Nanobody variants against secondary thiamine-phosphate synthase

Target, the secondary thiamine-phosphate synthase enzyme from Acetobacteraceae: MKQHTHRLTLRTQGKGLVPITRPVLDWVSGTGIFTGLLTLWCPHTSCSLTVQENADSTVRADIAAFFETLVPEEHGRYQHSTEGPDDMPAHLRTMLTQSGLTIPVMDSGPVLGIWQGLYLFEHRRTPHRREIVLHLFGT

Starting nanobody, numbered sequentially along the chain: QVQLQESGGGLVQPGGSLRLSCAASGDISDLLITGWYRQSPGKQRELVATISRRGIITHVYSVKGRFTISRENAKNAWYLQMNSLKPEDTGVYYCHARDYQQRRSWGQGTQVTVSS

Here is the predicted structure of the unmutated complex.
């Protein structure tokens, strides 16, 4: 059994789903692990991870619009307001989504369906430097 | 999805060498993993060797030191150099590729027979 870890760093450009499939696949294939378990961890409270359709950008646009309705940046709506109008909504959106993903690795790659992409979901309106921790354990 | 065709199989004496080639129908630079599997009589298809887009190589233990995989993106091909062949290496060898959408491509297979 072998283990590998990696910190994937990216700079987001505001709210949205940022594709991370390709760098994750590149890293996994470079480990030499053939069969195993991959964990992705978002160590932030204002962005999150998701597996979502990778073929039609309107799916991602509709997801973004849905969260703007569900968790609006409304003046006076939230008690926590000292860090800007998008801060408390970002915490709530993170709570409603995933901080971690666990994906089986087979044949030297994570088992993703043809329509499945990996995304970092940025919830803040301004650019941020984000890290995603990758951990791969296997043979 | 690329189409794959193997060549270079045949009959060889123990201790001999063969070089297998996999020719792809199109650009392979976007293939994440390329490699070779084999199926011996009465057994399941097994990994022989892979080479990733970044050049990282994986071998099954039984071929380490005897087989060498290489990949030439400019020629849309990858290769398996097989040295010090043993009767246990007899089987059908398949080239294999996986892209970034996890789609798999297989060749039709080429027979390798190691016998005196």
């Amino acid at each position: 059994m072998k283990q590998h870890t990696h910190r994937l760093t990216l700079r987001t450009q505001g709210k949205g789903l940022v594709p991370i499939t390709r760098p994750v696949l590149d890293w996994v294939s470079g480990t030499g692990i053939f069969t195993g378990l991959l964990t992705l961890w978002c160590p932030h409270t204002s962005c999150s991870l998701t597996v979502q359709e990778n073929a039609d950008s309107t799916v991602r646009a509709d997801i973004a619009a849905f969260f703007e309705t569900l968790v609006p940046e409304e003046h006076g709506r939230y008690q926590h307001s000292t860090e800007g109008p998008d801060d408390m909504p970002a915490h709530l959106r993170t709570m409603l989504t995933q901080s971690g993903l666990t994906i089986p690795v087979m044949d030297s790659g994570p088992v993703l369906g043809i329509w499945q992409g990996l995304y970092l979901f940025e919830h803040r309106r301004t650019p941020h430097r984000r890290e995603i921790v990758l951990h791969l354990f296997g043979t | 999805q690329v189409q794959l065709q193997e060549s270079g199989g045949g009959l060889v004496q123990p201790g001999g060498s063969l070089r297998l080639s996999c020719a792809a129908s199109g650009d392979i630079s976007d293939l994440l993993i390329t490699g070779w599997y084999r199926q011996s009589p009465g057994k399941q298809r097994e990994l022989v060797a892979t080479i990733s887009r970044r050049g990282i190589i994986t071998h099954v233990y039984s071929v380490k030191g005897r087989f060498t995989i290489s990949r030439e993106n400019a020629k849309n091909a990858w290769y398996l150099q097989m040295n010090s062949l043993k009767p246990e290496d007899t089987g059908v060898y398949y080239c294999h590729a996986r892209d970034y959408q996890q789609r798999r491509s297989w060749g039709q297979g080429t027979q390798v027979t190691v016998s005196s």

All structures and outcomes described here were computed rather than measured.

1. The first variant changed Gln101 to Arg in the binder's CDR3, where glutamine had only grazed target Ile114. The predicted effect on binding was essentially null, and the starting design remained the baseline. Arginine hydrogen-bonded to target Asn54 and the Ile114 backbone, and binder Arg54 gained a salt bridge to target Asp26. The cost of shedding water may have offset these polar contacts.

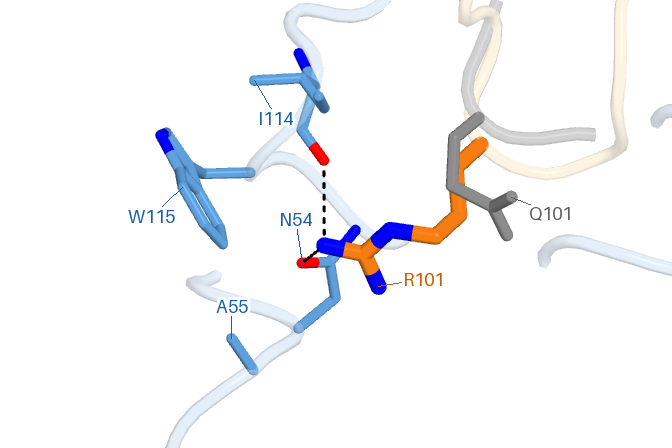
Gln101 to Arg beside target Asn54, Ile114 and Trp115, with the old side chain gray, the new one orange and target residues blue. The close-ups each come from a single predicted structure, whose polar contacts are dashed; the text counts only contacts that most of the models share.

2. Ile56 to Leu reshaped a CDR2 side chain that rested on target Gly30. Predicted binding appeared diminished, and isoleucine stayed. The variant could not be placed reliably, so no contacts explained the loss.

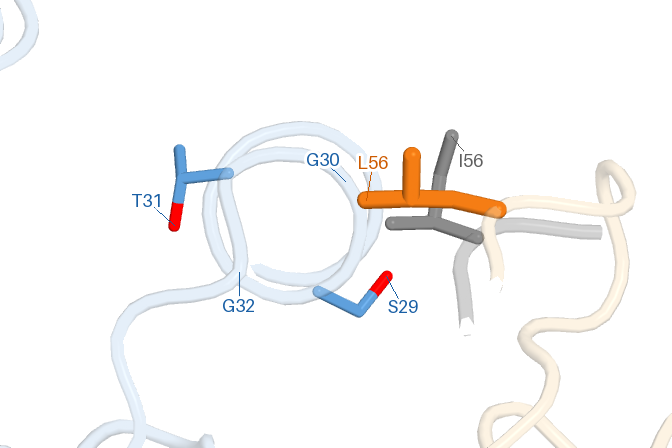
Ile56 to Leu beside target Ser29 through Gly32.

3. Thr58 to Val replaced a CDR2 residue that just brushed target Gly32. The variant was a far stronger predicted binder and became the baseline. Valine lay against target Gly32 and Phe34, suggesting that a methyl suited this nonpolar patch better than threonine's hydroxyl.

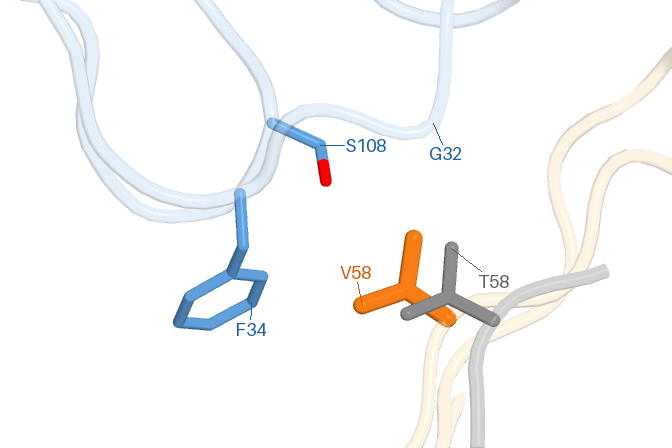
Thr58 to Val beside target Gly32, Phe34 and Ser108.

4. Ser52 to Leu and Ile56 to Val altered CDR2 residues touching target Ser29 and Gly30, respectively. The pair was a large loss for predicted binding and was discarded. No dependable pose emerged. Leucine may have crowded the target helix, but neither substitution was tested alone.

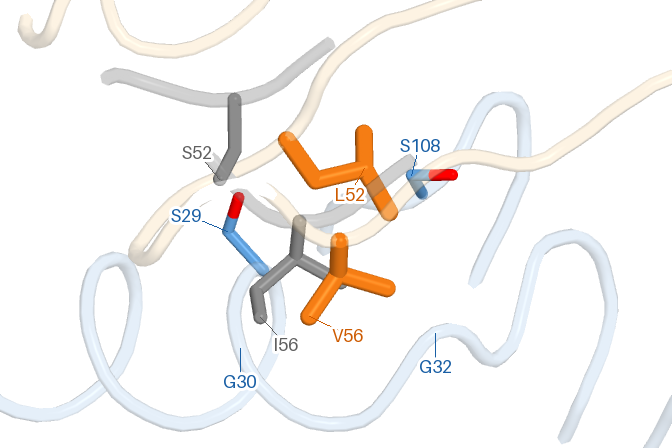
Ser52 to Leu and Ile56 to Val beside target Ser29 and Gly30.

5. Arg54 to Lys kept the charge of a CDR2 residue that lay against target Asp26 in a salt bridge. Binding dropped, per the model, and the baseline stood. Lysine preserved the bridge, but binder Val58 lost its packing with target Phe34, as did binder Arg98 with target Asp107. These losses may have outweighed new contacts from binder Leu32, Ile33 and Tyr37.

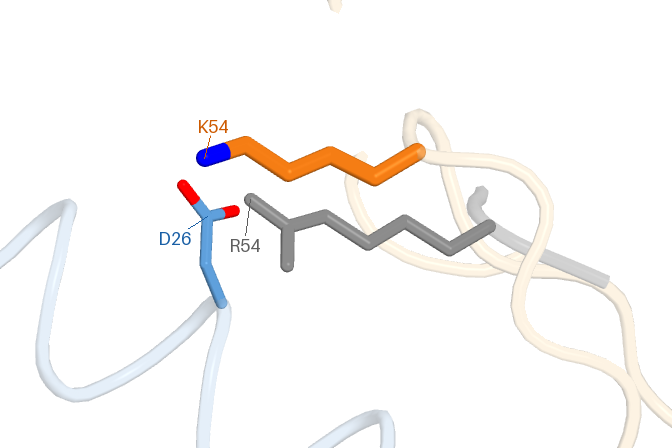
Arg54 to Lys beside target Asp26.

6. Arg54 to Ser shortened and neutralized the same partner of target Asp26. The computed effect on binding was favorable, and serine joined the baseline. It gave up the salt bridge and only skimmed target Gly30. Contacts did not explain the gain, though a long, charged side chain may have cost more to hold in place than it returned.

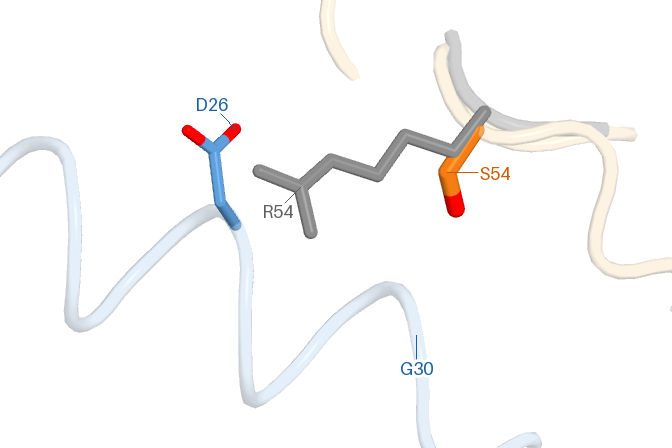
Arg54 to Ser beside target Asp26 and Gly30.

7. Arg98 to Leu replaced a CDR3 residue that leaned on target Asp107 and hydrogen-bonded to the backbone of Asp107 and Ser108. Modelled binding appeared greatly diminished, so arginine stayed. Leucine scarcely reached target Ser108 and Gly109, and binder Val58 parted from target Phe34. Despite contacts gained elsewhere, the target loop probably needed hydrogen bonds that a hydrocarbon side chain could not donate.

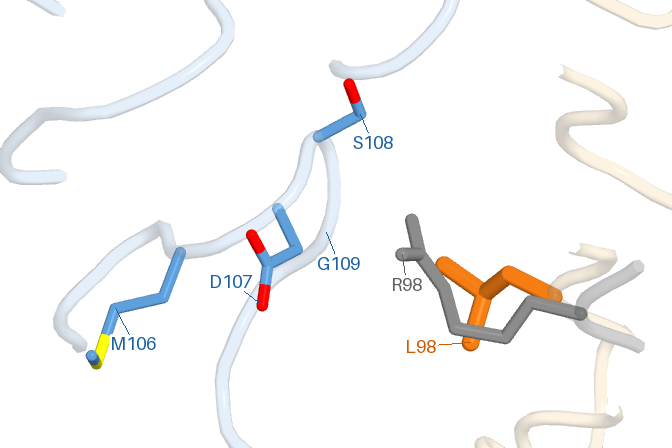
Arg98 to Leu beside target Met106 through Gly109.

8. Val58 to Arg put a charge where the binder met target Gly32 and Phe34. Set against the baseline, the variant was a much weaker predicted binder and was dropped. Arginine kept Phe34 and hydrogen-bonded to the target Thr139 backbone but left Gly32, while binder Arg98 lost its packing with target Asp107. The patch seemed to prefer a compact, nonpolar partner.

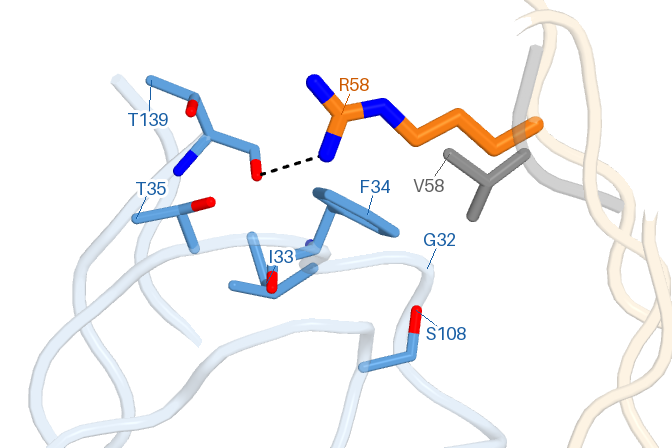
Val58 to Arg beside target Gly32, Phe34 and Thr139.

9. Ser54 to Gly removed a binder side chain in glancing contact with target Gly30. The substitution was predicted to be binding-neutral, and serine remained. Glycine made no lasting contact, suggesting that serine's earlier benefit came from removing arginine rather than adding a hydroxyl.

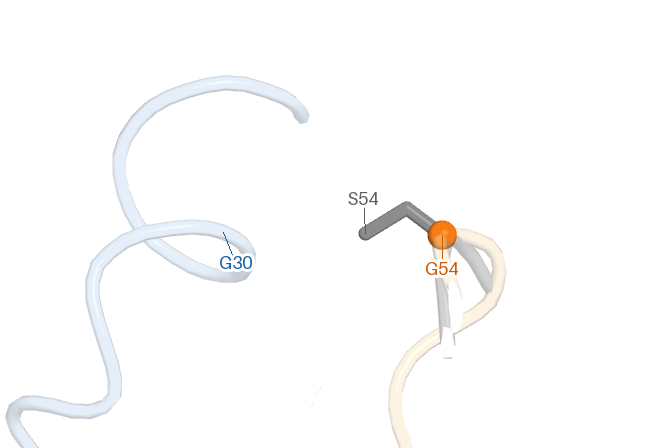
Ser54 to Gly beside target Gly30.

10. Ile56 to Val and Arg103 to Gln changed binder residues resting on target Gly30 and Ile114, respectively. Binding held steady, per the model, and neither was adopted. Both contacts survived, so they apparently required neither isoleucine's extra carbon nor arginine's charge.

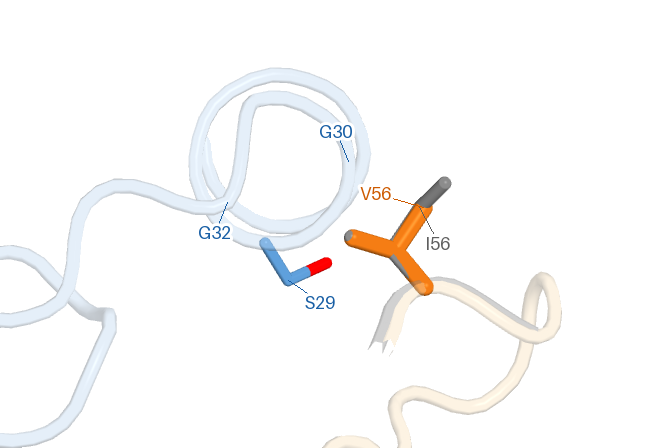
Ile56 to Val beside target Ser29, Gly30 and Gly32.

11. Ser52 to Ala and Ile56 to Lys changed the CDR2 partners of target Ser29 and Gly30. The predicted effect on binding was favorable, and both entered the baseline. Alanine kept Ser29, which binder Ile33 now also touched, while lysine stretched along target Gly30, Thr31 and Gly32. Wider coverage of the helix end may have helped, though neither substitution could be credited alone.

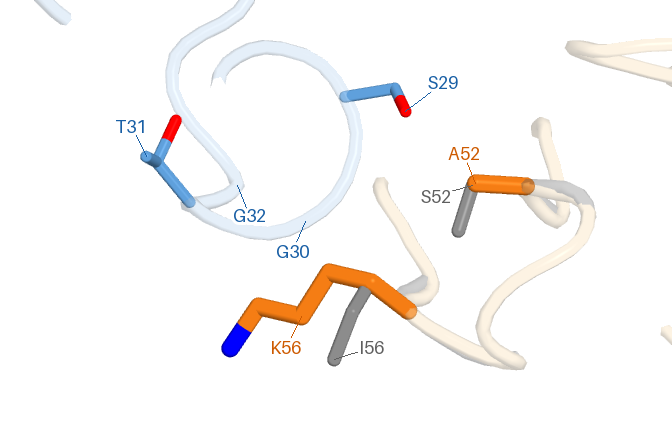
Ser52 to Ala and Ile56 to Lys beside target Ser29 through Gly32.

12. Leu32 to Asp introduced an acid where CDR1 sat against target Leu25 and Ser29. Computed binding appeared sharply diminished, and leucine stayed. Aspartate hardly reached either residue, and binder Arg98 lost its packing with target Asp107. A short, charged group was probably a poor replacement for hydrophobic contact with the helix.

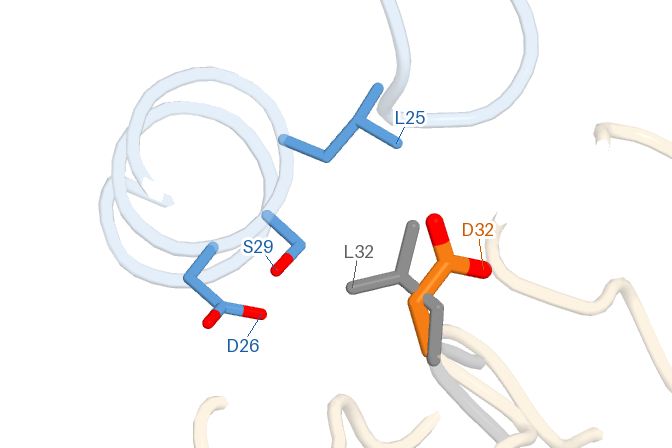
Leu32 to Asp beside target Leu25, Asp26 and Ser29.

13. Ile33 to His and Arg98 to Thr altered a CDR1 contact with target Ser29 and Ser108 and the CDR3 hold on target Asp107. The variant was a far weaker predicted binder than the baseline and was set aside. Histidine kept both serines, but threonine had no stable contact, and binder Ala52 and Lys56 lost target Ser29 and Thr31, respectively. Losing arginine was a plausible cause, as in variant 7, though histidine's share was unknown.

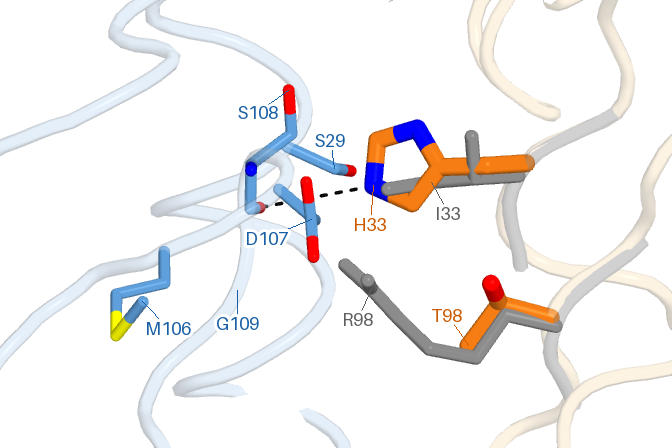
Ile33 to His and Arg98 to Thr beside target Ser29, Asp107 and Ser108.

14. Leu32 to Lys placed a positive charge at the binder's contact with target Leu25 and Ser29. Binding fell steeply, per the model, leaving the baseline unchanged. No reliable pose was found. With both charges disfavored, the position appeared to need nonpolar character.

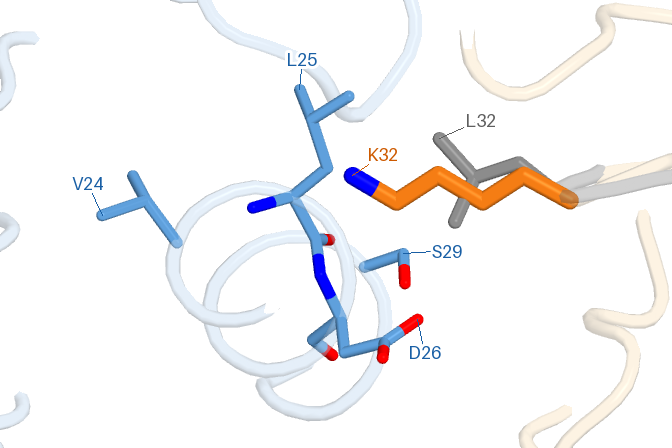
Leu32 to Lys, overlaid on the earlier design's pose, beside target Leu25, Asp26 and Ser29.

15. Arg53 to Met removed a positive CDR2 charge close to the likewise positive target Arg22. The substitution was a loss for predicted binding and was not kept. Methionine found no consistent partner. Relieving repulsion might have been expected to help, and the contacts left the result unexplained.

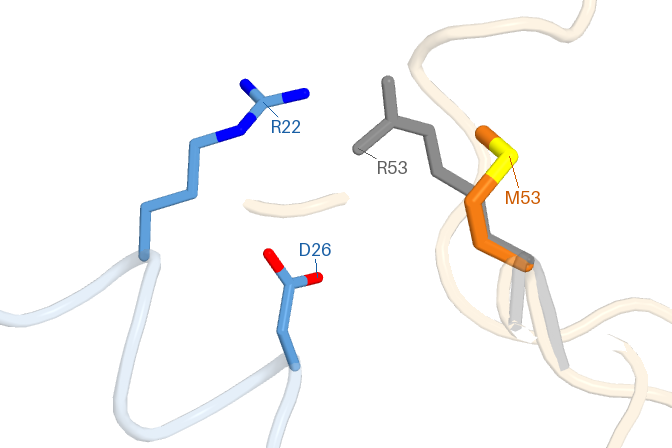
Arg53 to Met beside target Arg22 and Asp26.

16. Tyr100 to Ala removed a CDR3 side chain that covered target Arg22, Leu25 and Asp26 and hydrogen-bonded to Asp26. The computed effect on binding was strongly unfavorable, and tyrosine stayed. The variant had no well-defined pose, suggesting that the broad ring and its hydroxyl had anchored the binder to the helix.

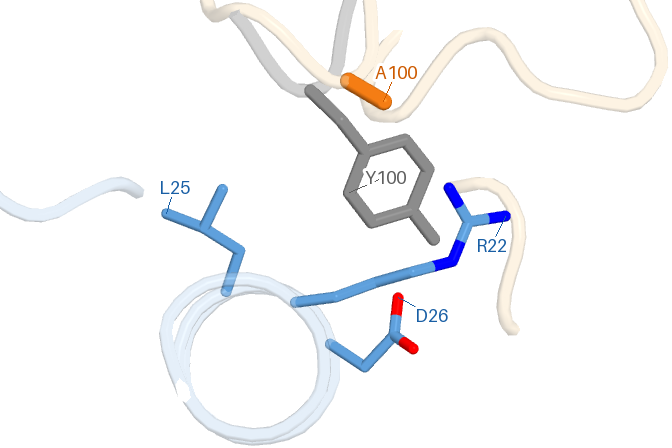
Tyr100 to Ala, overlaid on the earlier design's pose, beside target Arg22, Leu25 and Asp26.

17. Ile33 to Tyr enlarged the binder residue spanning target Ser29 and Ser108. Predicted binding appeared much diminished, so isoleucine remained. Tyrosine kept both contacts and added a hydrogen bond to the Ser108 backbone, but binder Tyr37 lost its hydrogen bond to target Asp107. The bulkier ring may have shifted the fit against that loop.

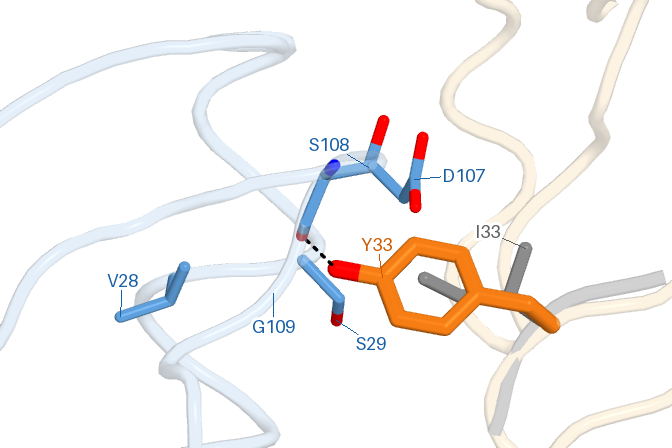
Ile33 to Tyr beside target Ser29, Asp107 and Ser108.

18. Val58 to Thr restored the original binder residue at the contact with target Gly32 and Phe34. The variant was a weaker predicted binder than the baseline, and valine was retained. Threonine lost Phe34 and only grazed Gly32, although binder Arg98 gained a hydrogen bond to the target Met106 backbone. This reversal again pointed to nonpolar packing at position 58.

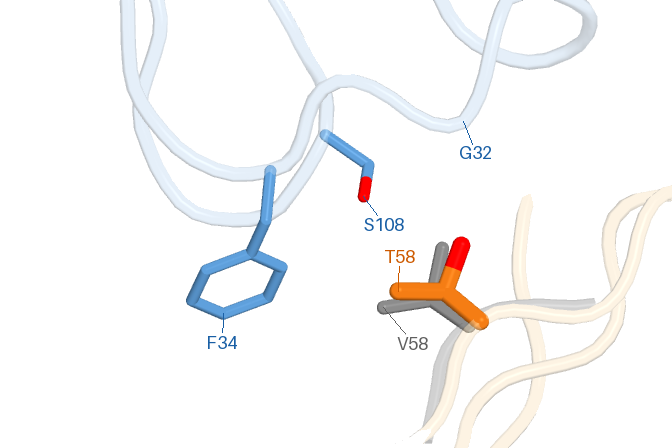
Val58 to Thr beside target Gly32, Phe34 and Ser108.

The best design carried Ser52 to Ala, Arg54 to Ser, Ile56 to Lys and Thr58 to Val. It was predicted to bind far better than the starting nanobody, with a confidently modelled interface.

Final sequence: QVQLQESGGGLVQPGGSLRLSCAASGDISDLLITGWYRQSPGKQRELVATIARSGKIVHVYSVKGRFTISRENAKNAWYLQMNSLKPEDTGVYYCHARDYQQRRSWGQGTQVTVSS

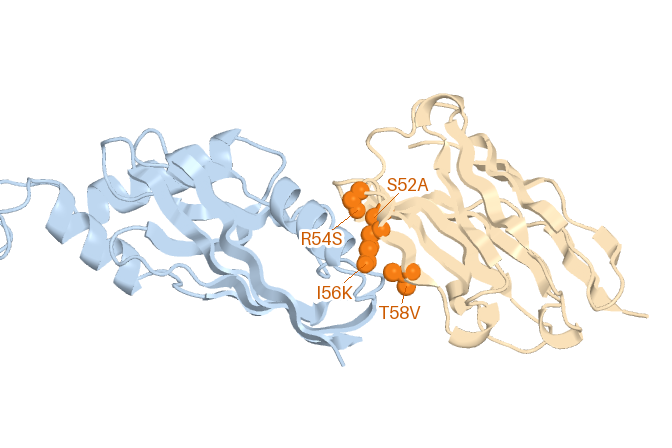
The final complex, with the target pale blue, the binder pale orange and side chains that differ from the start as orange spheres.

The predictions favored a binder that held both the target helix from Arg22 to Thr31 and the loop around Asp107. On the helix, they favored aromatic Tyr100 and hydrophobic Leu32 in the binder. At the loop, they favored binder Arg98 as a hydrogen-bond donor to the backbone, with aliphatic Ile33 bridging the two regions. Compact, nonpolar Val58 against target Gly32 and Phe34 gave the largest predicted gain. Elsewhere in CDR2, they favored a small residue at 54, arginine at 53, and Ala52 together with Lys56. Salt bridges from binder Asp30 to target Arg22 and binder Arg104 to target Asp107 were present but untested.

The predictions disfavored charge at binder position 32, a bulky ring at 33, polar side chains at 58, leucine at 56, Leu52 paired with Val56, and the loss of Arg98 or Tyr100. An added hydrogen bond or salt bridge was not, by itself, a reliable sign of better predicted binding.